# Designing an antibody Fv against a Caproicibacterium Hpt domain-containing protein

Target sequence: MSKLTDLLNVYGADTIPTMERFLQDEEMYLDCLLSFSKDEGFQKLEAALQEKNFSAAFDDAHMLKGVAANLGLTPLYKTICVLVEALRTHDYANCDQQLHDIKIEKVRMEKIILQ

Starting Fv, with heavy (HC) and light (LC) chains each numbered sequentially: VH: DVQLQESGPSLVKPSQTLSLTCSVTGDSIRGKPWSWIRKFPGNRLEYMGYVLSPESIYYNPSLKSRISITRDTSKNQYYLDLNSVTTEDTATYYCANGTPQYWGQGTLVTVSA VL: DIVLTQSPATLSVTPGNSVSLSCRASQSIGNNLHWYQQKSHESPRLLIKFASELVSGIPSRFSGSGSGTDFTLSINSVETEDFGMYFCQQADSRPPTFGGGTKLEIK

This is the structural model for those sequences.
């Protein structure tokens, strides 16, 4: 068991299937995770919601959902799913709170895995 | 279903740059590593590298500074540039996901005067 | 770089017989060895991952064994659709490398 897989398990990631998907290439996984944590999509999502451009917000959130799924980041993935489904059904009442929940979970993920 | 399709010239002259495009459909290329692999005459396979983002790229040391792998997320495409080619660069070039597991059908590139 | 040596280079077999293909690594790679099949004019297809894990959708007549430096791909009762090239690949250390291949052909 590696240090990375221990941290992923502590976080609550879908570790085994995810690392099998990466052929246990932890360096590649970490490259993807670091790129995701710095992804402009989070800033673009926030800006789109502030502008009430919900079509752009959906595209941004849907993209982030796919990357979180590929990285096996289950808790973060679930928070993004909530916003994606709300946007899909044109239910905009709670978008600010849903974005806040995503930001909180992203910070938690970073503190556990990237520190 | 994710599909990868290589495109580009089939003939390149020595000393020129070999440039190929991979078009990806069925998924976004953003946030995932995408690779190039080549198969030489005689069936030897070489992993060339992958691109994840402008700041996260891996190149096989055997290709030194001759290789560049880039992407364009708005077109859902990524690219191979191999500089200063010789006849030894004649090969079938494949695009693939980063590990790889899903491969394109390949394109033969011949380097000849 | 880790060198993977495959043998034999060509293996002729009558359908219905069983075969084994060898892959040897220049240093220990644990179980991080994967097997591909490539038929003429097709892209490679992953058969076995991590030396012995059969990929979903691959027939059970394929199996893999070995660890460290010495690995084997076995095909029980070869079928006509099995003819083609077989490659091993390691992903233990960069760069990922491939064996030179074994051509499985009809006897």
């Amino acid at each position: 068991m590696s240090k990375l897989t221990d941290l992923l398990n502590v976080y609550g990631a879908d570790t085994i299937p995810t690392m099998e998907r990466f052929l246990q290439d932890e360096e590649m996984y970490l490259d993807c995770l670091l790129s995701f944590s710095k992804d402009e999509g989070f800033q673009k999502l926030e800006a789109a919601l502030q502008e009430k451009n919900f079509s752009a917000a959906f595209d941004d959130a849907h993209m982030l959902k796919g990357v979180a799924a590929n990285l096996g980041l289950t808790p973060l993935y679930k928070t993004i799913c909530v916003l994606v489904e709300a946007l899909r059904t044109h239910d905009y009442a709670n978008c600010d709170q849903q974005l806040h929940d995503i930001k909180i979970e992203k910070v938690r993920m970073e503190k556990i895995i990237l520190q | 279903d994710v599909q990868l399709q290589e495109s580009g010239p089939s003939l390149v002259k020595p000393s020129q740059t070999l440039s190929l495009t991979c078009s990806v459909t069925g998924d976004s290329i953003r946030g995932k590593p995408w690779s190039w692999i080549r198969k030489f005459p005689g069936n030897r396979l070489e992993y060339m590298g992958y691109v994840l983002s402008p700041e996260s790229i891996y190149y096989n040391p055997s290709l030194k500074s001759r290789i560049s792998i880039t992407r364009d997320t708005s077109k859902n495409q990524y690219y191979l540039d191999l500089n200063s080619v010789t006849t030894e660069d004649t090969a079938t070039y494949y695009c693939a996901n980063g590990t790889p597991q899903y491969w394109g059908q390949g394109t033969l590139v011949t380097v000849s005067a | 770089d880790i060198v993977l040596t495959q043998s034999p280079a060509t293996l002729s077999v009558t359908p219905g017989n069983s075969v084994s293909l060898s892959c040897r690594a220049s240093q220990s790679i644990g179980n991080n060895l994967h097997w591909y099949q490539q038929k003429s004019h097709e892209s490679p297809r992953l058969l076995i991952k991590f030396a012995s894990e059969l990929v979903s959708g691959i027939p059970s007549r394929f199996s893999g064994s070995g660890s460290g430096t010495d690995f084997t791909l076995s095909i029980n009762s070869v079928e006509t659709e099995d003819f083609g090239m077989y490659f091993c690949q390691q992903a233990d250390s960069r760069p990922p490398t491939f064996g030179g291949g074994t051509k499985l052909e009809i006897k």

All structures and binding outcomes here come from prediction, not measurement.

## Candidate 1

With HC S28N + P33V + S56D and LC R94H, the modelled interaction gets much weaker. No reliable pose emerges, so only the old contacts offer clues. In the starting design, HC P33 in CDR-H1 rests on target M28 and C32, while LC R94 in CDR-L3 forms salt bridges with target D25 and E27. Histidine is shorter and mostly neutral, and HC D56 may bring a negative charge near target D31. The starting design remains the parent sequence.

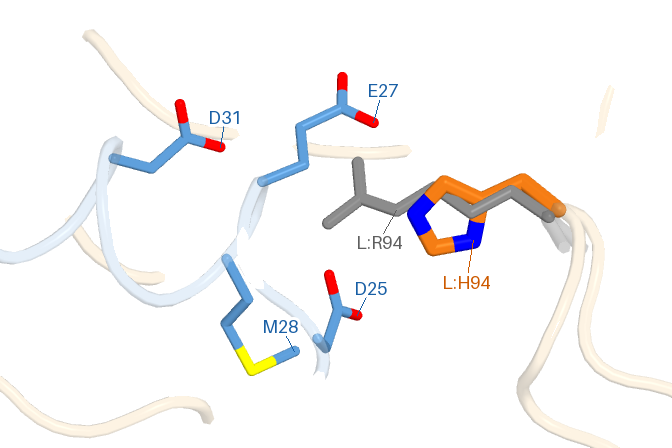
LC R94H laid onto the parent's pose near target D25, E27, M28 and D31, with the old side chain gray, the new one orange and target residues blue. In every panel, a dashed line is a polar contact in that particular model; only those that persist from model to model count as bonds in the text.

## Candidate 2

HC K32F + L52F with LC N32K + A91S is computed to be highly favorable. HC residue 32 moves from target N70 to lie against target R21 and F22, while HC F52 in CDR-H2 covers target C32 and S35. LC K32 and LC S91 turn marginal contacts into hydrogen bonds with the backbone of target Q24 and L23, respectively.

Aromatic packing and backbone recognition plausibly outweigh a lost salt bridge between LC R94 and target D25, although their shares cannot be separated. This candidate becomes the parent sequence.

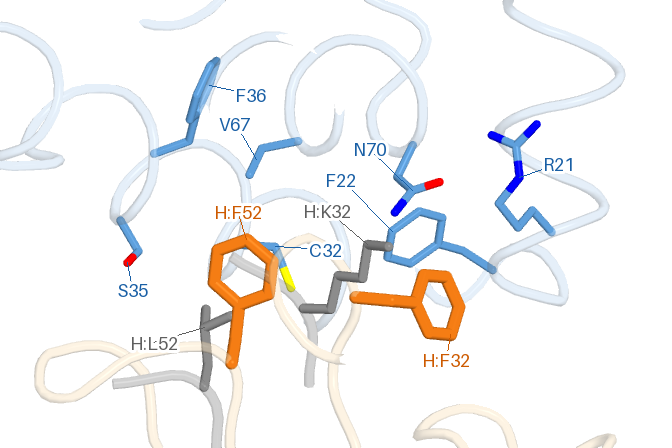
HC L52F and K32F among target R21, F22, C32, S35, F36, V67 and N70.

## Candidate 3

HC P33M alone makes the modelled interaction much weaker. Methionine touches the same target residues as proline: F22, M28 and C32. Elsewhere, HC S56 loses its hydrogen bond to target D31, and HC Q101 leaves target R21 and L23. Proline's compact, rigid ring may shape CDR-H1 in a way that a long, flexible side chain cannot. The proline stays.

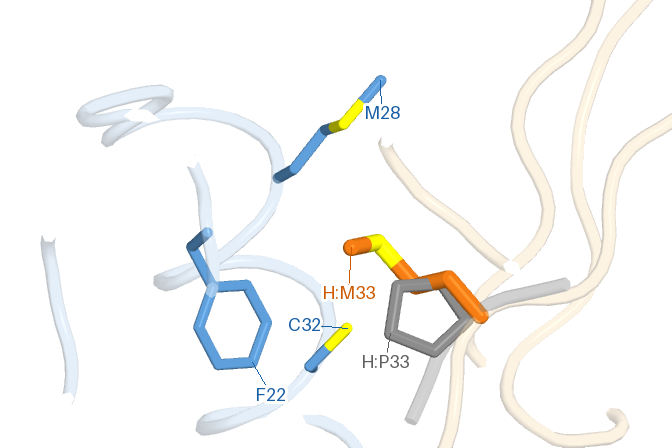
HC P33M beside target F22, M28 and C32.

## Candidate 4

Combining HC P33A + S56N with LC N31Y is computed to be very unfavorable, and the complex cannot be placed with confidence. The substitutions remove the proline ring and the serine that bonds to target D31, and add bulk in CDR-L1 where asparagine only grazes target Q24. A loosened CDR-H1 is one possible cause. None is kept.

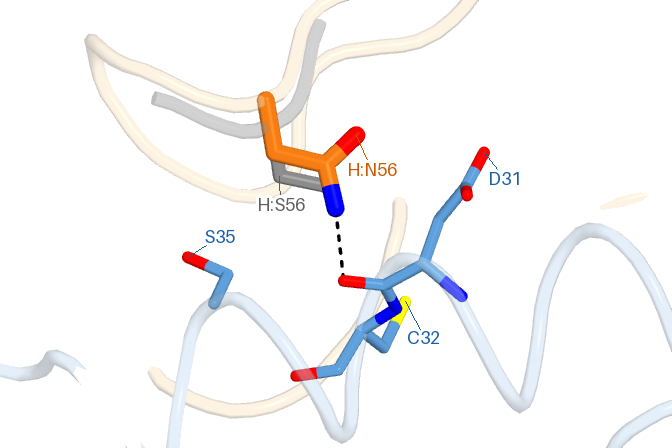
HC S56N near target D31, C32 and S35.

## Candidate 5

For HC F52L + T99V + P100V with LC V55E, the modelled interaction weakens sharply. HC L52 still meets target C32 and S35, and HC V99 in CDR-H3 still meets target F22 and L23. HC V100 and LC E55 make no lasting contact.

Neighboring contacts suffer, as HC G31, P33 and S56 let go of target N70, F22 and D31, respectively. Losing the aromatic ring or the CDR-H3 proline may shift the fit. The parent sequence stands.

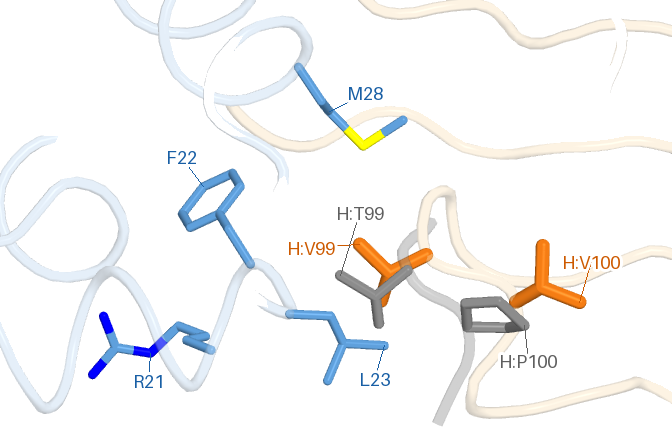
HC T99V and P100V with target R21, F22, L23 and M28.

## Candidate 6

HC G31N + F52I + I57V with LC R94K gives a far weaker modelled interaction. HC N31 bonds to target S35 and D39, replacing glycine's backbone bond to target N70. HC I52 shifts from target S35 toward D31, and HC V57 makes no stable contact. LC K94 pairs with target D25 and E27 but lacks arginine's links to target D31 and the E27 backbone. The new polar contacts apparently fail to compensate, and the candidate is dropped.

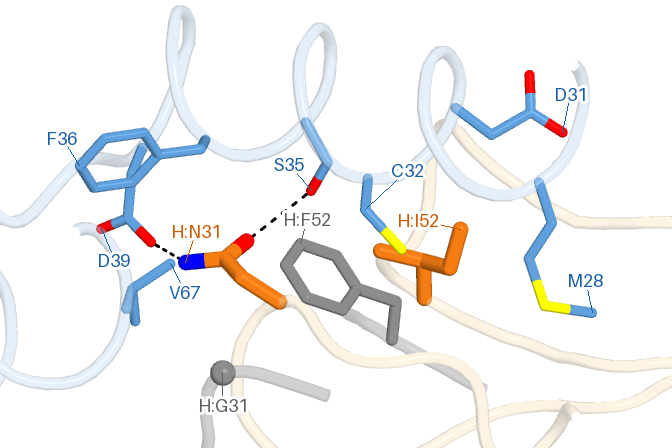
HC F52I and G31N amid target M28, D31, C32, S35, F36, D39 and V67.

## Candidate 7

The set HC T99D with LC K32F + D92G is computed to be strongly unfavorable. HC residue 99 leaves the nonpolar target pair F22 and L23 and puts a carboxylate close to target D25, where repulsion is likely. LC F32 touches target Q24 but has no donor to replace lysine's hydrogen bond, and LC G92 gives up a faint contact with target E27. The parent sequence is unchanged.

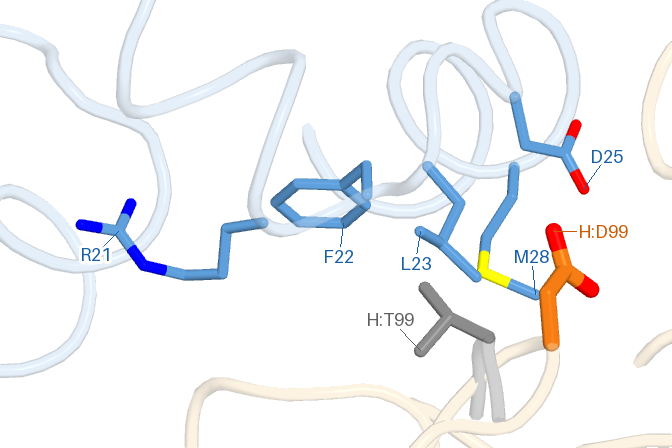
HC T99D near target R21, F22, L23, D25 and M28.

## Candidate 8

When HC Y50K + F52M + I57E joins LC K32S, the modelled interaction gets much weaker. No dependable pose is found. In the parent sequence, HC Y50 in CDR-H2 both rests on target M28 and bonds to target D31. Removing this ring together with HC F52 probably strips away much of the loop's packing, and LC S32 may be too short to reach target Q24. All are discarded.

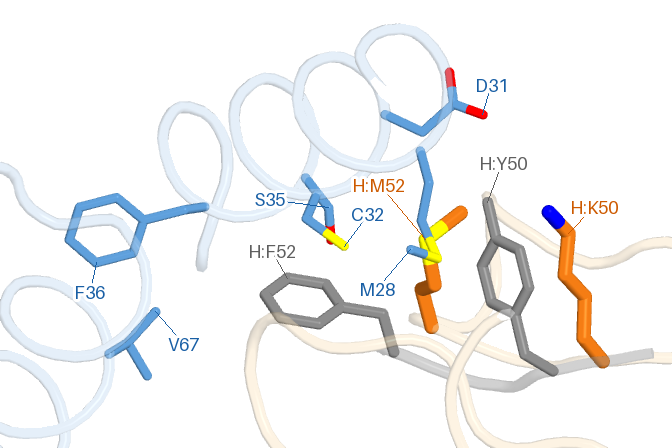
HC F52M and Y50K with target M28, D31, C32, S35, F36 and V67.

## Candidate 9

A large unfavorable change is computed for HC Y50N + F52Y with LC F50R + P96V. HC N50 scarcely reaches target M28 and lacks the bond to target D31, whereas HC Y52 preserves phenylalanine's contacts. LC R50 in CDR-L2 gains a salt bridge with target E20 but abandons target L23, and LC V96 remains peripheral. An exposed ion pair may be poor compensation for lost aromatic packing. The parent sequence is retained.

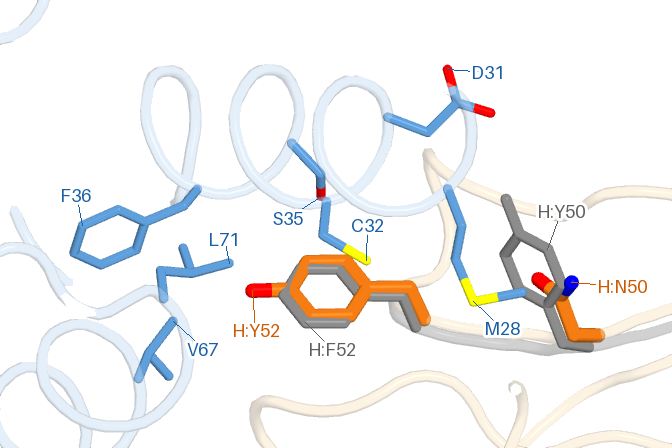
HC F52Y and Y50N among target M28, D31, C32, S35, F36, V67 and L71.

## Candidate 10

HC Y50F + G98M with LC H34F + S91V greatly weakens the modelled interaction. HC M98 and LC F34 both touch target L23, but two hydroxyl groups disappear. HC F50 cannot bond to target D31, and LC V91 cannot bond to the backbone of target L23. Even around a leucine, extra hydrophobic bulk seems not to replace well-placed hydrogen bonds. Nothing is carried forward.

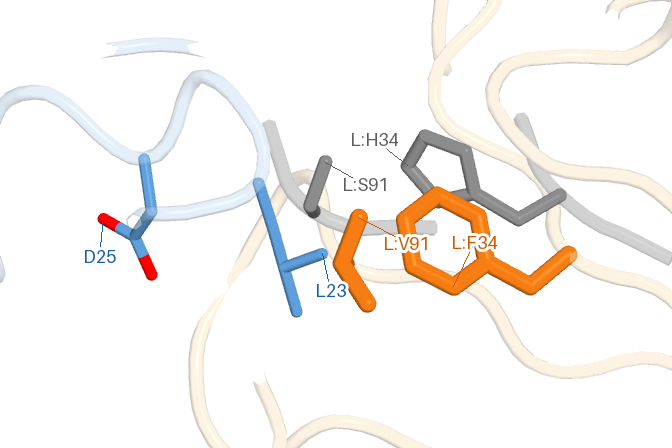
LC S91V and H34F beside target L23 and D25.

## Candidate 11

HC G31A + F32S + Y50S with LC Q89L is computed to be highly unfavorable. The pose is too uncertain to assign new contacts. Small serines replace the rings that cover target R21, F22 and M28, which seems a likelier cause than the change at LC Q89, a residue that only brushes target L23. The parent sequence stays.

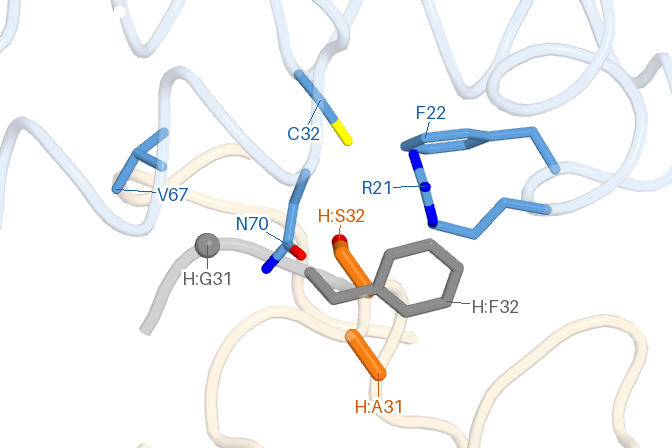
HC F32S and G31A laid onto the parent's pose near target R21, F22, C32, V67 and N70.

## Candidate 12

With the single substitution HC G31L, the modelled interaction gets stronger. The backbone hydrogen bond to target N70 survives, and the new side chain lies against M63, G66 and V67 on a target helix. Because target G66 has no side chain, it probably leaves a shallow hollow that suits leucine. The gain comes even though HC Q101 loses its contacts with target R21 and L23. This is the new parent sequence.

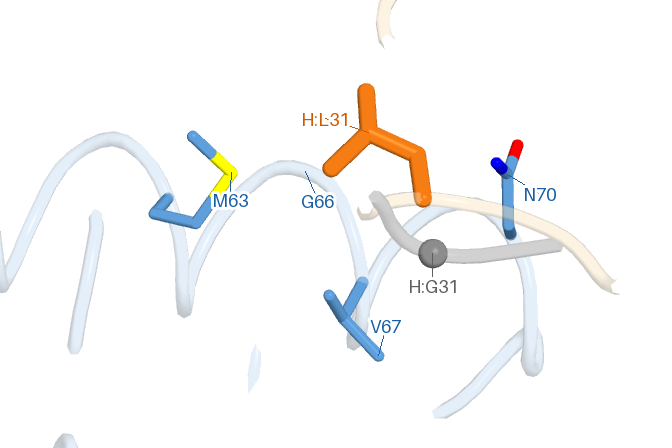
HC G31L with target M63, G66, V67 and N70.

## Candidate 13

HC I57T + T99V with LC P96S leaves the modelled interaction essentially unchanged. Valine resembles threonine in shape and keeps HC residue 99 on target F22 and L23. HC T57 and LC S96 shed contacts that were already marginal. Around target D31, LC R94 gains a salt bridge and HC S56 switches its hydrogen bond to the backbone. With no clear gain, the parent sequence is kept.

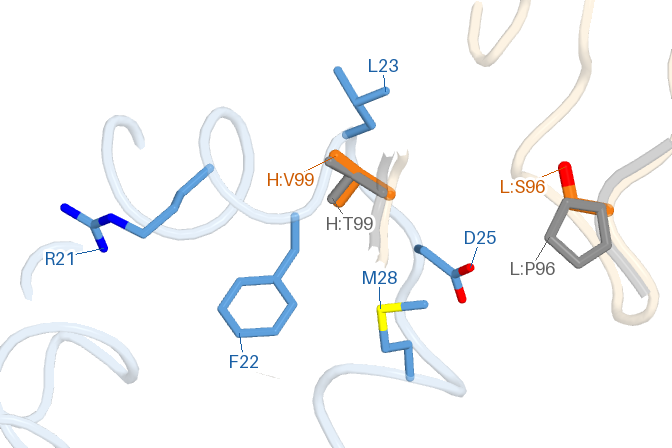
HC T99V and LC P96S near target R21, F22, L23, D25 and M28.

## Candidate 14

HC S28H + T99V with LC P96S is computed to be favorable. In CDR-H1, histidine's ring lies against target M63, which serine only grazes. HC V99 and LC S96 behave as in candidate 13, and the salt bridge from LC R94 to target D31 appears again.

The comparison points toward HC H28, but this candidate also retains HC I57, so the credit is uncertain. All three substitutions enter the parent sequence.

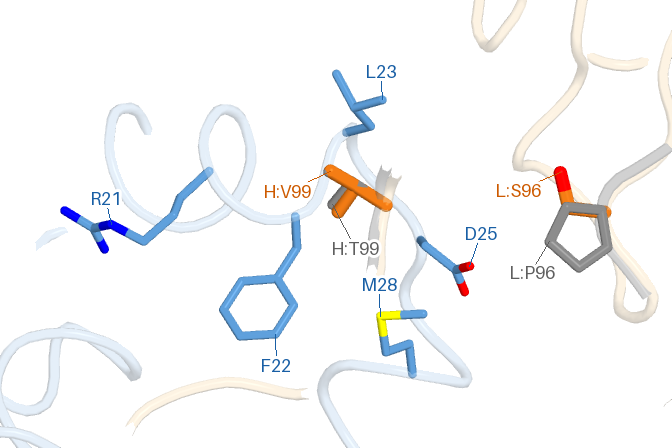
HC T99V and LC P96S alongside target R21, F22, L23, D25 and M28.

## Candidate 15

After HC F32K + F52L with LC K32L, the modelled interaction is far weaker. HC K32 leaves target R21 and F22 and hardly reaches target N70, while HC L52 slips from target S35 toward D31. LC L32 cannot bond to the backbone of target Q24. HC L31 also moves from target G66 and N70 toward S35, F36 and D39, suggesting that the rings help position CDR-H1. These substitutions are rejected.

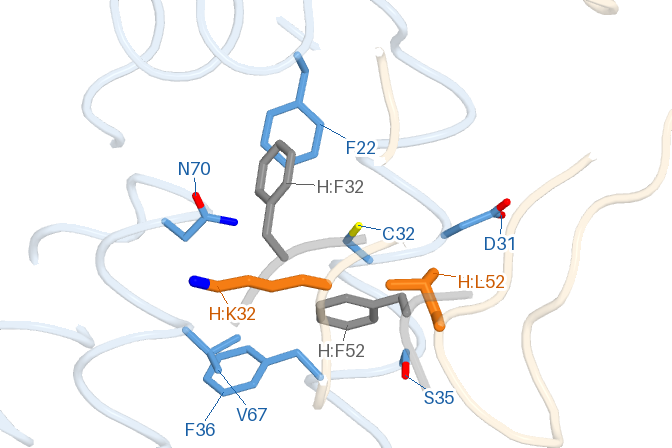
HC F52L and F32K among target F22, D31, C32, S35, F36, V67 and N70.

## Candidate 16

The reversions HC H28S + F52L + V99T are computed to be strongly unfavorable. Each residue keeps its target partners, so the direct contacts explain little. However, HC P33 loses target F22 and HC S56 loses its bond to target D31, as in candidate 5. Both candidates carry HC F52L, which implicates it without isolating it. The parent sequence holds.

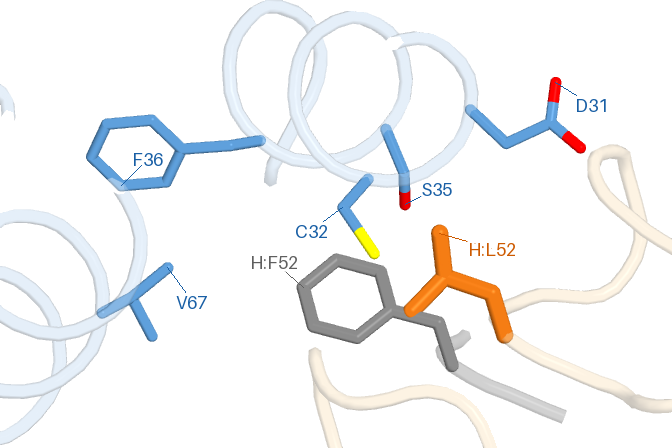
HC F52L near target D31, C32, S35, F36 and V67.

## Candidate 17

On its own, HC F32L makes the modelled interaction much weaker. Leucine settles against target N70 instead of R21 and F22. Hydrophobicity alone therefore appears insufficient: a flat ring probably fits better against target F22 and the long side chain of target R21. Phenylalanine is retained.

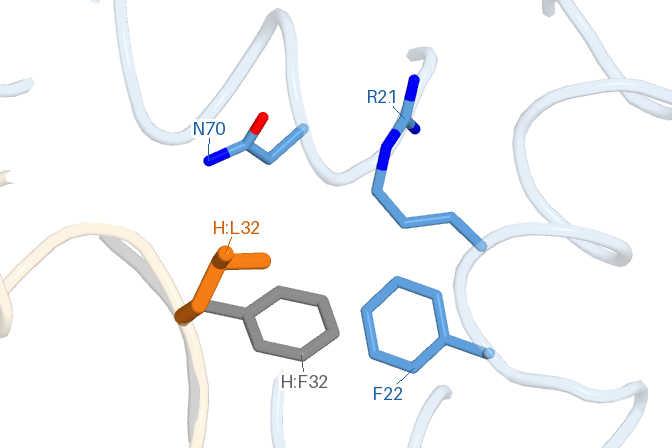
HC F32L with target R21, F22 and N70.

## What the predictions favor

Candidate 14 is the best overall, with a confidently predicted interface and a far stronger modelled interaction than the starting design. It carries HC S28H + G31L + K32F + L52F + T99V and LC N32K + A91S + P96S.

Final sequence: VH: DVQLQESGPSLVKPSQTLSLTCSVTGDHIRLFPWSWIRKFPGNRLEYMGYVFSPESIYYNPSLKSRISITRDTSKNQYYLDLNSVTTEDTATYYCANGVPQYWGQGTLVTVSA VL: DIVLTQSPATLSVTPGNSVSLSCRASQSIGNKLHWYQQKSHESPRLLIKFASELVSGIPSRFSGSGSGTDFTLSINSVETEDFGMYFCQQSDSRPSTFGGGTKLEIK

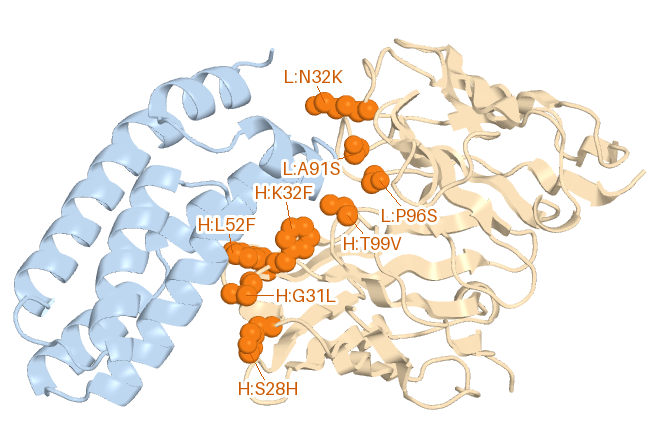
The final complex, with the target pale blue, the binder pale orange and side chains that differ from the start as orange spheres.

The clearest preferences, each tested by a single substitution, lie in CDR-H1. The predictions favor leucine at HC 31 against target M63, G66 and V67, phenylalanine at HC 32 against target R21 and F22, and proline at HC 33 against target F22, M28 and C32.

Combined substitutions support the rest less directly. HC 50 suits tyrosine, whose ring meets target M28 and whose hydroxyl meets D31. HC 52 suits phenylalanine over target C32 and S35, and HC 99 a small, uncharged side chain. Histidine at HC 28 may add packing on target M63. Around target L23 and Q24, the models favor a ring at LC 50 and hydrogen-bond donors at LC 32 and LC 91, with arginine at LC 94 facing target E27 and D31.

The predictions argue against shrinking the aromatic residues, replacing HC P33, placing an acid near target D25, or trading established hydrogen bonds for hydrophobic bulk.